Side-chain preferences at a nanobody interface with a DNA polymerase beta domain protein

The surface covered by the nanobody comprised the hydrophobic face of a helix, the neighbouring strands with their acidic side chains, and several lysine-bearing loops. It belonged to a DNA polymerase beta domain protein region from the Bacteroidota/Chlorobiota group. All structures and binding effects described here were computed, and none was measured.

Target sequence: METTQNIANKLSKLKVRLKERYPISSMALFGSYARNEQTDTSDVDIMVEFDGKIGIRFIDLANEIEKALGLKVDLVSKKGIKEQYLNTILSDLIYV

Starting nanobody sequence: EVQLVESGGGLVQPGGSLRLSCTASGMIDKAKFVGWYRQAPGNQRELAATITKRFEEIYADSVKGRFTISRDKNTVYLQMNSLKPEDTAVYYCHLNLGLGYPPENNYWGQGTQVTVSS

This is the structural model for those sequences.
């Protein structure tokens, strides 16, 4: 089971490489990993903001992060979050 | 075993509409991505539209504004409006549960033919 700090460190390093190919402006953990409540089956919940067009490459990005971490990843864009969930997600963020 | 059952394909005139459905009892709700890929003869399979677990809709540029994806617990839908001959293809339902411990989690339907012709 990965710790929150280990995942955050891996994502921080990964973000540097990803920004070379994807228009990422910010990346943050949320959910169980951000709250240190994760189990062996927990998804790594990641919120991303873009400063350019992503389109269908969002799927490629999600798969690339999942492969790099070796864990299930739930990638969401900040613009794609329904308002009813936004406050909950924003309360837990750990930016990397 | 996960089985994806598509329906709603057919022959339609240019400018017409079709609605595709794909049923995967209880699994649509859990998918990281669920949606539709399409393959025209001689071409590679390409994404048309997909929707995330959190209802984020993702469209290929070629269909954006004309196609609308939606889902419920058991079924994903693709509303296709303003159809063009270029939309002629076999449309495959695709479900991705995300990277899990082995085996991989990609599931495909058998495909449904959409033909747009006058």

Residues were numbered sequentially along each chain, without an antibody numbering scheme. In the starting model, binder F33 in CDR1, L47 in the framework, and T50 and I58 in CDR2 covered the helical patch formed by target I56, F58, I59 and A62. CDR2 also reached the target's acidic D43, D45 and D74, while CDR3 lay against target E66 and G70. Each candidate was made from, and compared with, the best design up to that point, termed the working design.

The first candidate, N96D in CDR3, ranked far higher than the start and became the working design. Both the asparagine and the similarly shaped but negatively charged aspartate only grazed target N63, so direct contacts did not explain the gain. Binder K32 newly rested against target E66, which suggested an indirect effect on how the loops sat.

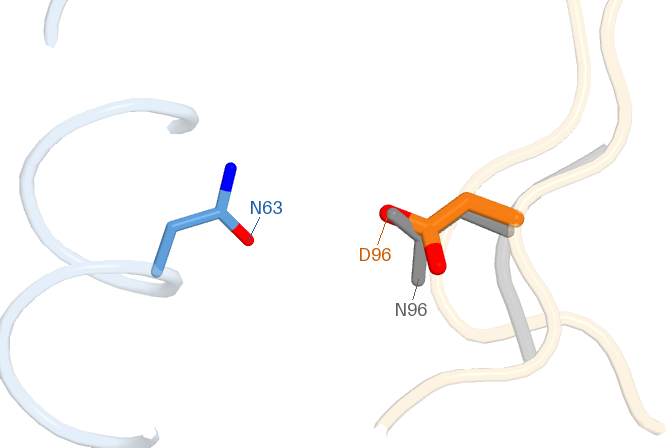
Binder edit N96D beside target N63, with the old side chain in gray, the new one in orange and the target in blue. Only one of the repeated predictions is pictured each time, with dashes for its possible hydrogen bonds; the text follows the consensus of the predictions, so the two can differ.

G98I, also in CDR3, was predicted to be strongly deleterious. The glycine had lain at the edge of contact with target E66 and K72, and with isoleucine the nanobody could not be placed reliably. A branched side chain may have lacked room there, or the loop may have needed backbone angles that glycine adopts more easily.

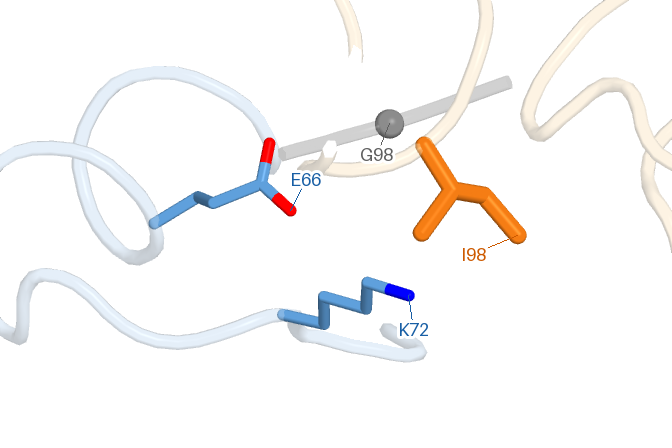
Binder edit G98I with target E66 and K72.

With F33L in CDR1, the candidate ranked far lower. The phenylalanine had covered target F58, I59 and A62, whereas the leucine variant yielded no dependable complex. Since leucine is also hydrophobic, the patch probably called for the size or flat shape of the ring.

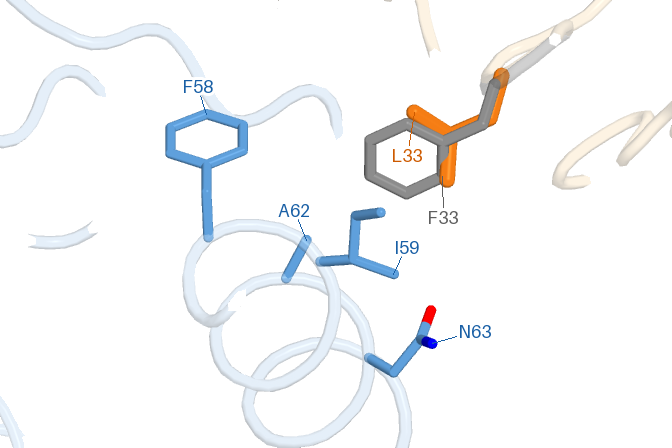
Binder edit F33L, overlaid on the working design's pose, with target F58, I59, A62 and N63.

Combining F33R in CDR1 with T50N and Y59R in CDR2 made the nanobody much less likely to bind, by the model. Previously, binder F33 had sat on the helical patch, T50 had touched target I59, and Y59 had skimmed target I56. The variant's binding geometry was uncertain. Charged and polar groups plausibly suited this nonpolar surface poorly, but the loss could not be assigned to one edit.

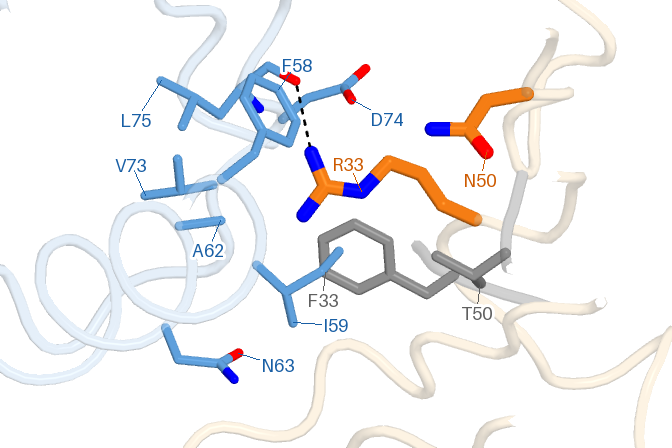
Binder edits F33R and T50N among target residues including F58, I59, A62 and N63.

The modelled interface deteriorated sharply when K53Y and E56S in CDR2 were joined by L99D in CDR3. Binder K53 had formed a salt bridge with target D43, E56 had hydrogen-bonded to the side chain and backbone of target S77, and L99 had lain against target E66, G70 and L71. No trustworthy arrangement emerged afterwards. The lost positive charge, the shorter reach of serine and an aspartate close to target E66 could each have contributed.

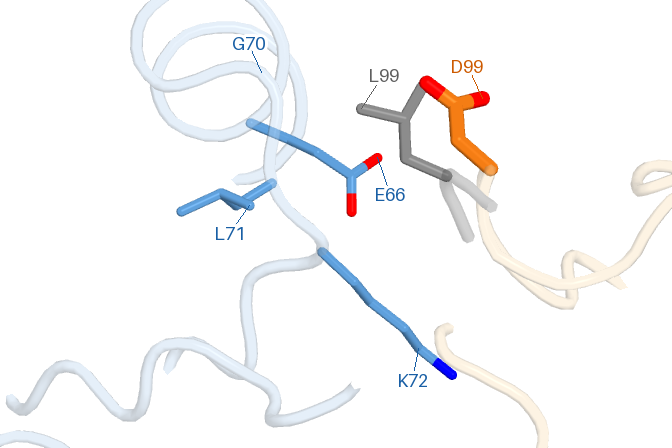
Binder edit L99D, overlaid on the working design's pose, with target E66, G70, L71 and K72.

The single edit L99T ranked lower than the working design. Threonine preserved the backbone hydrogen bond and packing with target E66 and even added a hydrogen bond to it, but it lost leucine's contacts with target G70 and L71. The new polar interaction apparently did not repay the reduced coverage of that loop.

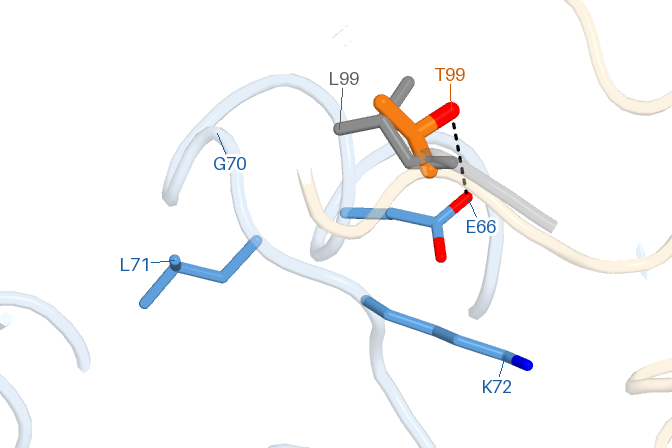
Binder edit L99T with target E66, G70, L71 and K72.

A candidate carrying R54P in CDR2, with G98I and Y101F in CDR3, was predicted to be highly deleterious. Binder R54 had paired with target D45 and D74 and leaned on F30 and V76, while binder Y101 had no persistent contact. The model found no convincing placement for the variant. Proline could not supply those salt bridges, but G98I had already been very damaging alone, so the cost of R54P remained unknown.

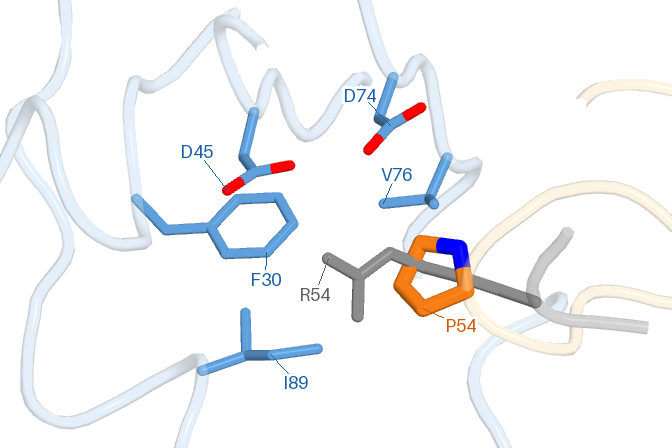
Binder edit R54P with target F30, D45, D74, V76 and I89.

L97Q in CDR3 was predicted to be neutral and was not carried forward. The backbone hydrogen bond from this position to target K72 gave way to a marginal contact, while binder K53 gained packing against target D74. These small shifts may have offset each other, and the leucine side chain itself seemed dispensable.

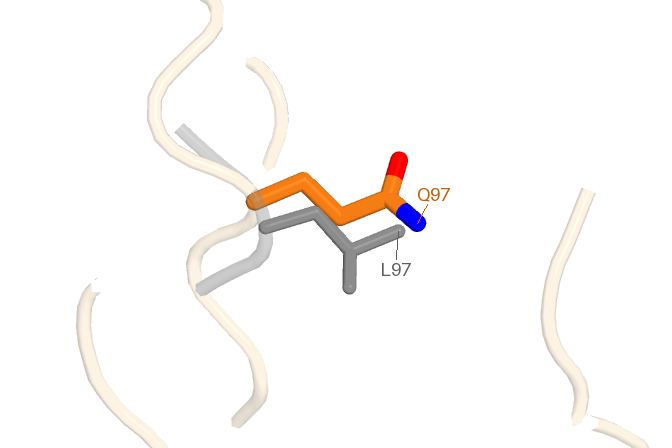
Binder edit L97Q, with no target residue near enough to be drawn.

After F55Q in CDR2, the nanobody was far less likely to bind, by the model, and its position on the target was unresolved. The phenylalanine had only brushed target K82, too light a contact to explain so large an effect.

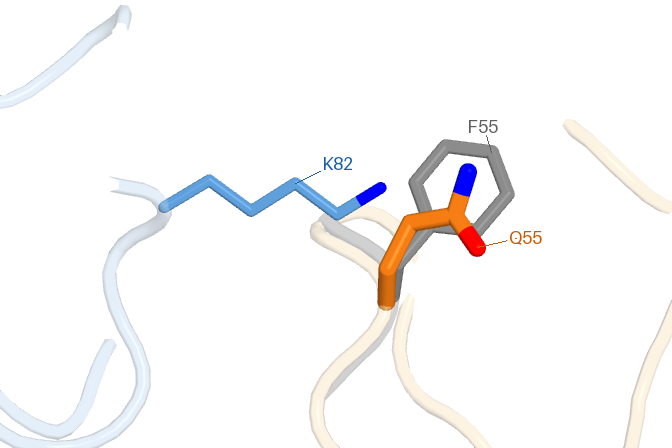
Binder edit F55Q beside target K82.

The L99Y candidate ranked about level with the working design, which kept its leucine. Tyrosine reproduced both the backbone hydrogen bond to target E66 and the packing against E66, G70 and L71. Together with the threonine result, this suggested that the site rewarded enough nonpolar bulk to reach the loop, with no further return from an aromatic ring.

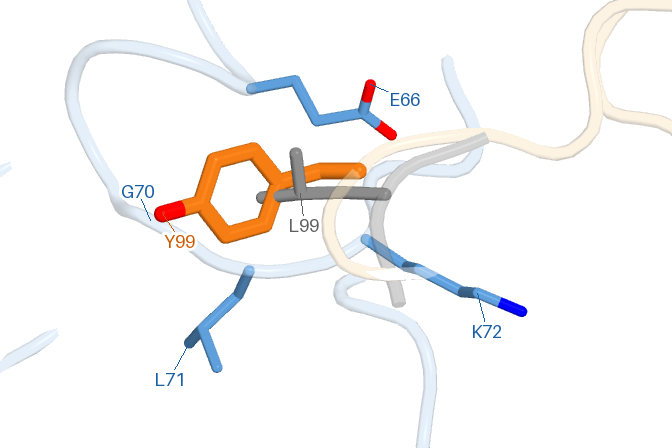
Binder edit L99Y with target E66, G70, L71 and K72.

R54Y in CDR2 improved the modelled interface greatly and joined N96D in the working design. Arginine's salt bridges to target D45 and D74 were lost, but tyrosine hydrogen-bonded to D45, stayed against F30, D74 and V76, and also reached Y85. A ring tipped with a hydroxyl appeared well matched to this partly hydrophobic, partly acidic site. Elsewhere, binder K53 took up a salt bridge with target D74, binder K30 gained a backbone hydrogen bond to target K72, and binder E56 settled against target S77.

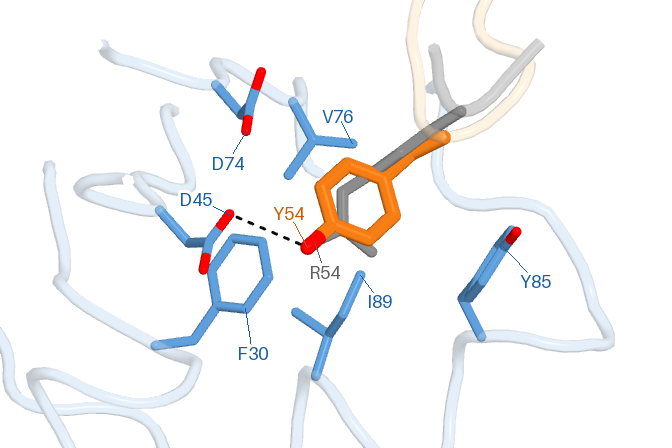
Binder edit R54Y with target F30, D45, D74, V76, Y85 and I89.

F55D in CDR2, together with L97R and L99I in CDR3, ranked higher, and all three edits were carried forward. With Y54 in place, binder F55 had lain against target K82 and Y85; aspartate retained those contacts and added hydrogen bonds to target Q84 and Y85. Binder R97 lost the backbone hydrogen bond to target K72, whereas I99 kept leucine's contacts and extended them to that lysine. The new hydrogen bonds and wider packing were both plausible sources of the gain, but no edit was isolated.

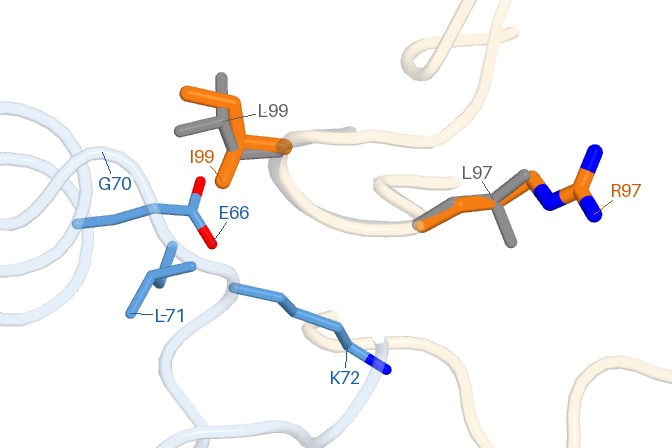
Binder edits L99I and L97R with target E66, G70, L71 and K72.

K32H in CDR1 caused the modelled interface to deteriorate markedly. By this stage the lysine formed a salt bridge with target E66, packed against it and hydrogen-bonded to target N63. Histidine exchanged these for a hydrogen bond to the backbone of target V73. Being shorter and mostly uncharged, it was probably unable to hold the helix in the same way.

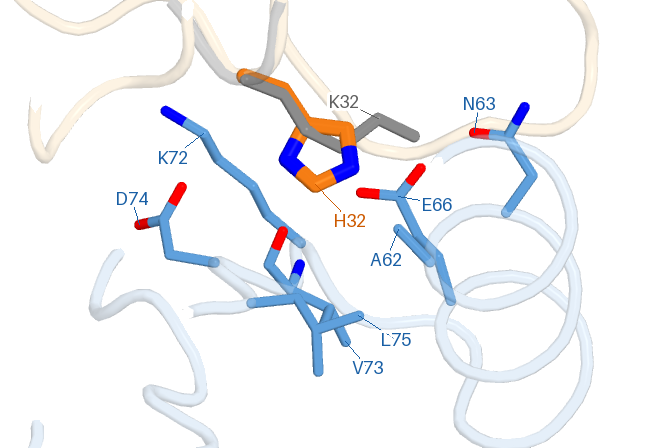
Binder edit K32H among target residues including N63, E66 and V73.

The CDR2 edit Y54V ranked far lower. Valine touched target V76 and Y85 but gave up tyrosine's contact with F30 and its hydrogen bond to D45. Both arginine and tyrosine had offered long reach and a polar tip, and a small hydrophobic side chain seemed an inadequate substitute.

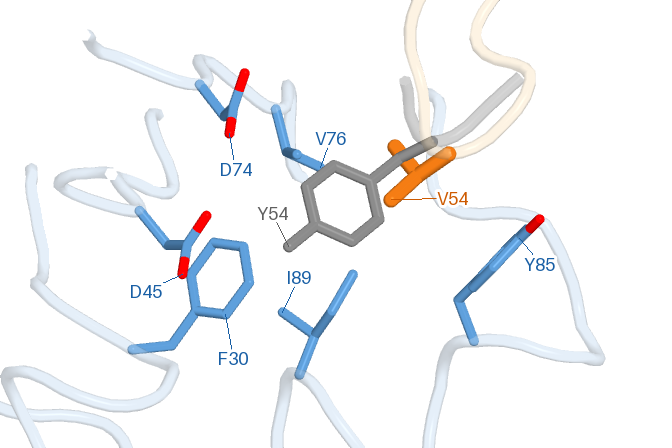
Binder edit Y54V with target F30, D45, D74, V76, Y85 and I89.

On its own, Y101F in CDR3 left the ranking essentially unchanged and was not retained. Neither ring made lasting contact with the target, consistent with the hydroxyl having little role at the interface.

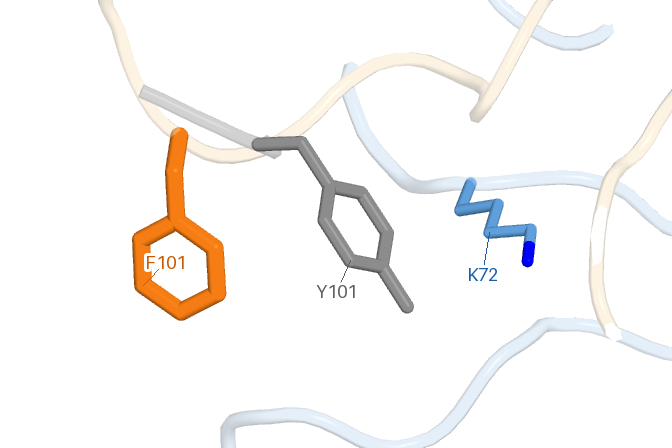
Binder edit Y101F with target K72.

K32A, combined with the reversions D55F and R97L, was predicted to be severely deleterious. Alanine lost the lysine's bonds to target N63 and E66 and only skirted K72, V73 and D74. Binder F55 still met target K82 and Y85 but lacked aspartate's hydrogen bonds, while L97 recovered its backbone bond to target K72. The K32H result made loss of the lysine a likely contributor, although its share could not be separated from that of the reversions.

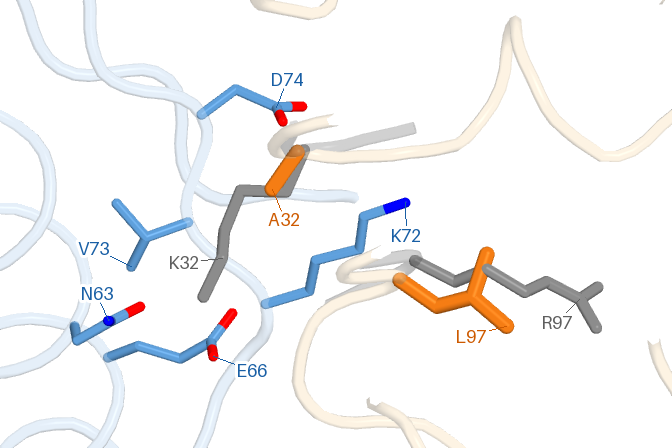
Binder edits K32A and R97L with target N63, E66, K72, V73 and D74.

The best design overall was therefore the twelfth candidate, which carried R54Y, F55D, N96D, L97R and L99I. It ranked far higher than the start, and its interface was predicted with confidence.

Final nanobody sequence: EVQLVESGGGLVQPGGSLRLSCTASGMIDKAKFVGWYRQAPGNQRELAATITKYDEEIYADSVKGRFTISRDKNTVYLQMNSLKPEDTAVYYCHLDRGIGYPPENNYWGQGTQVTVSS

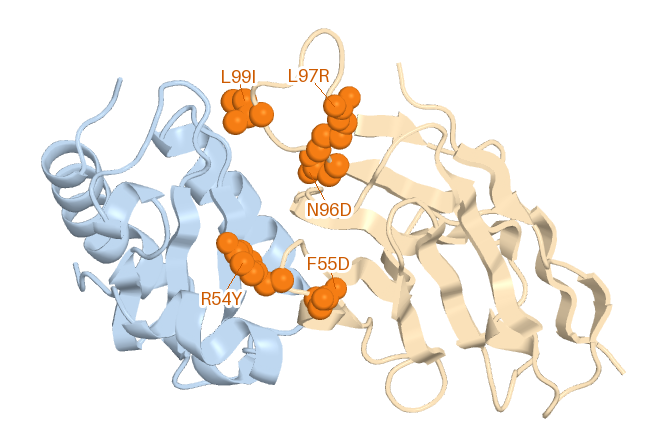
The whole final complex, with the target in pale blue, the binder in pale orange and the side chains that differ from the start as orange spheres.

Taken together, the predictions favored a hydrophobic centre bordered by well-placed polar contacts. At the centre, binder F33 covered target F58, I59 and A62, supported along the helix by binder L47, T50 and I58. Binder position 54 did best with tyrosine, which met target F30 and Y85 while bonding to D45, and position 32 favored a lysine able to reach target N63 and E66. Position 99 suited a sizeable, largely nonpolar side chain against target G70 and L71. Aspartate was strongly preferred to asparagine at binder position 96, for reasons that remained unclear. Binder K53, paired with target D43 and D74, and binder E56, bonded to target S77, also belonged to the border, although neither was edited alone.

The predictions argued against shortening binder residues 32, 33 or 54, replacing G98 with a bulky residue, or trading packing at position 99 for a small polar group. Position 55 called for caution: glutamine was strongly disfavored next to R54, whereas aspartate was accommodated next to Y54 as part of a combined change. Positions 97 and 101 were the more permissive sites, and their side chains made little or no contact with the target.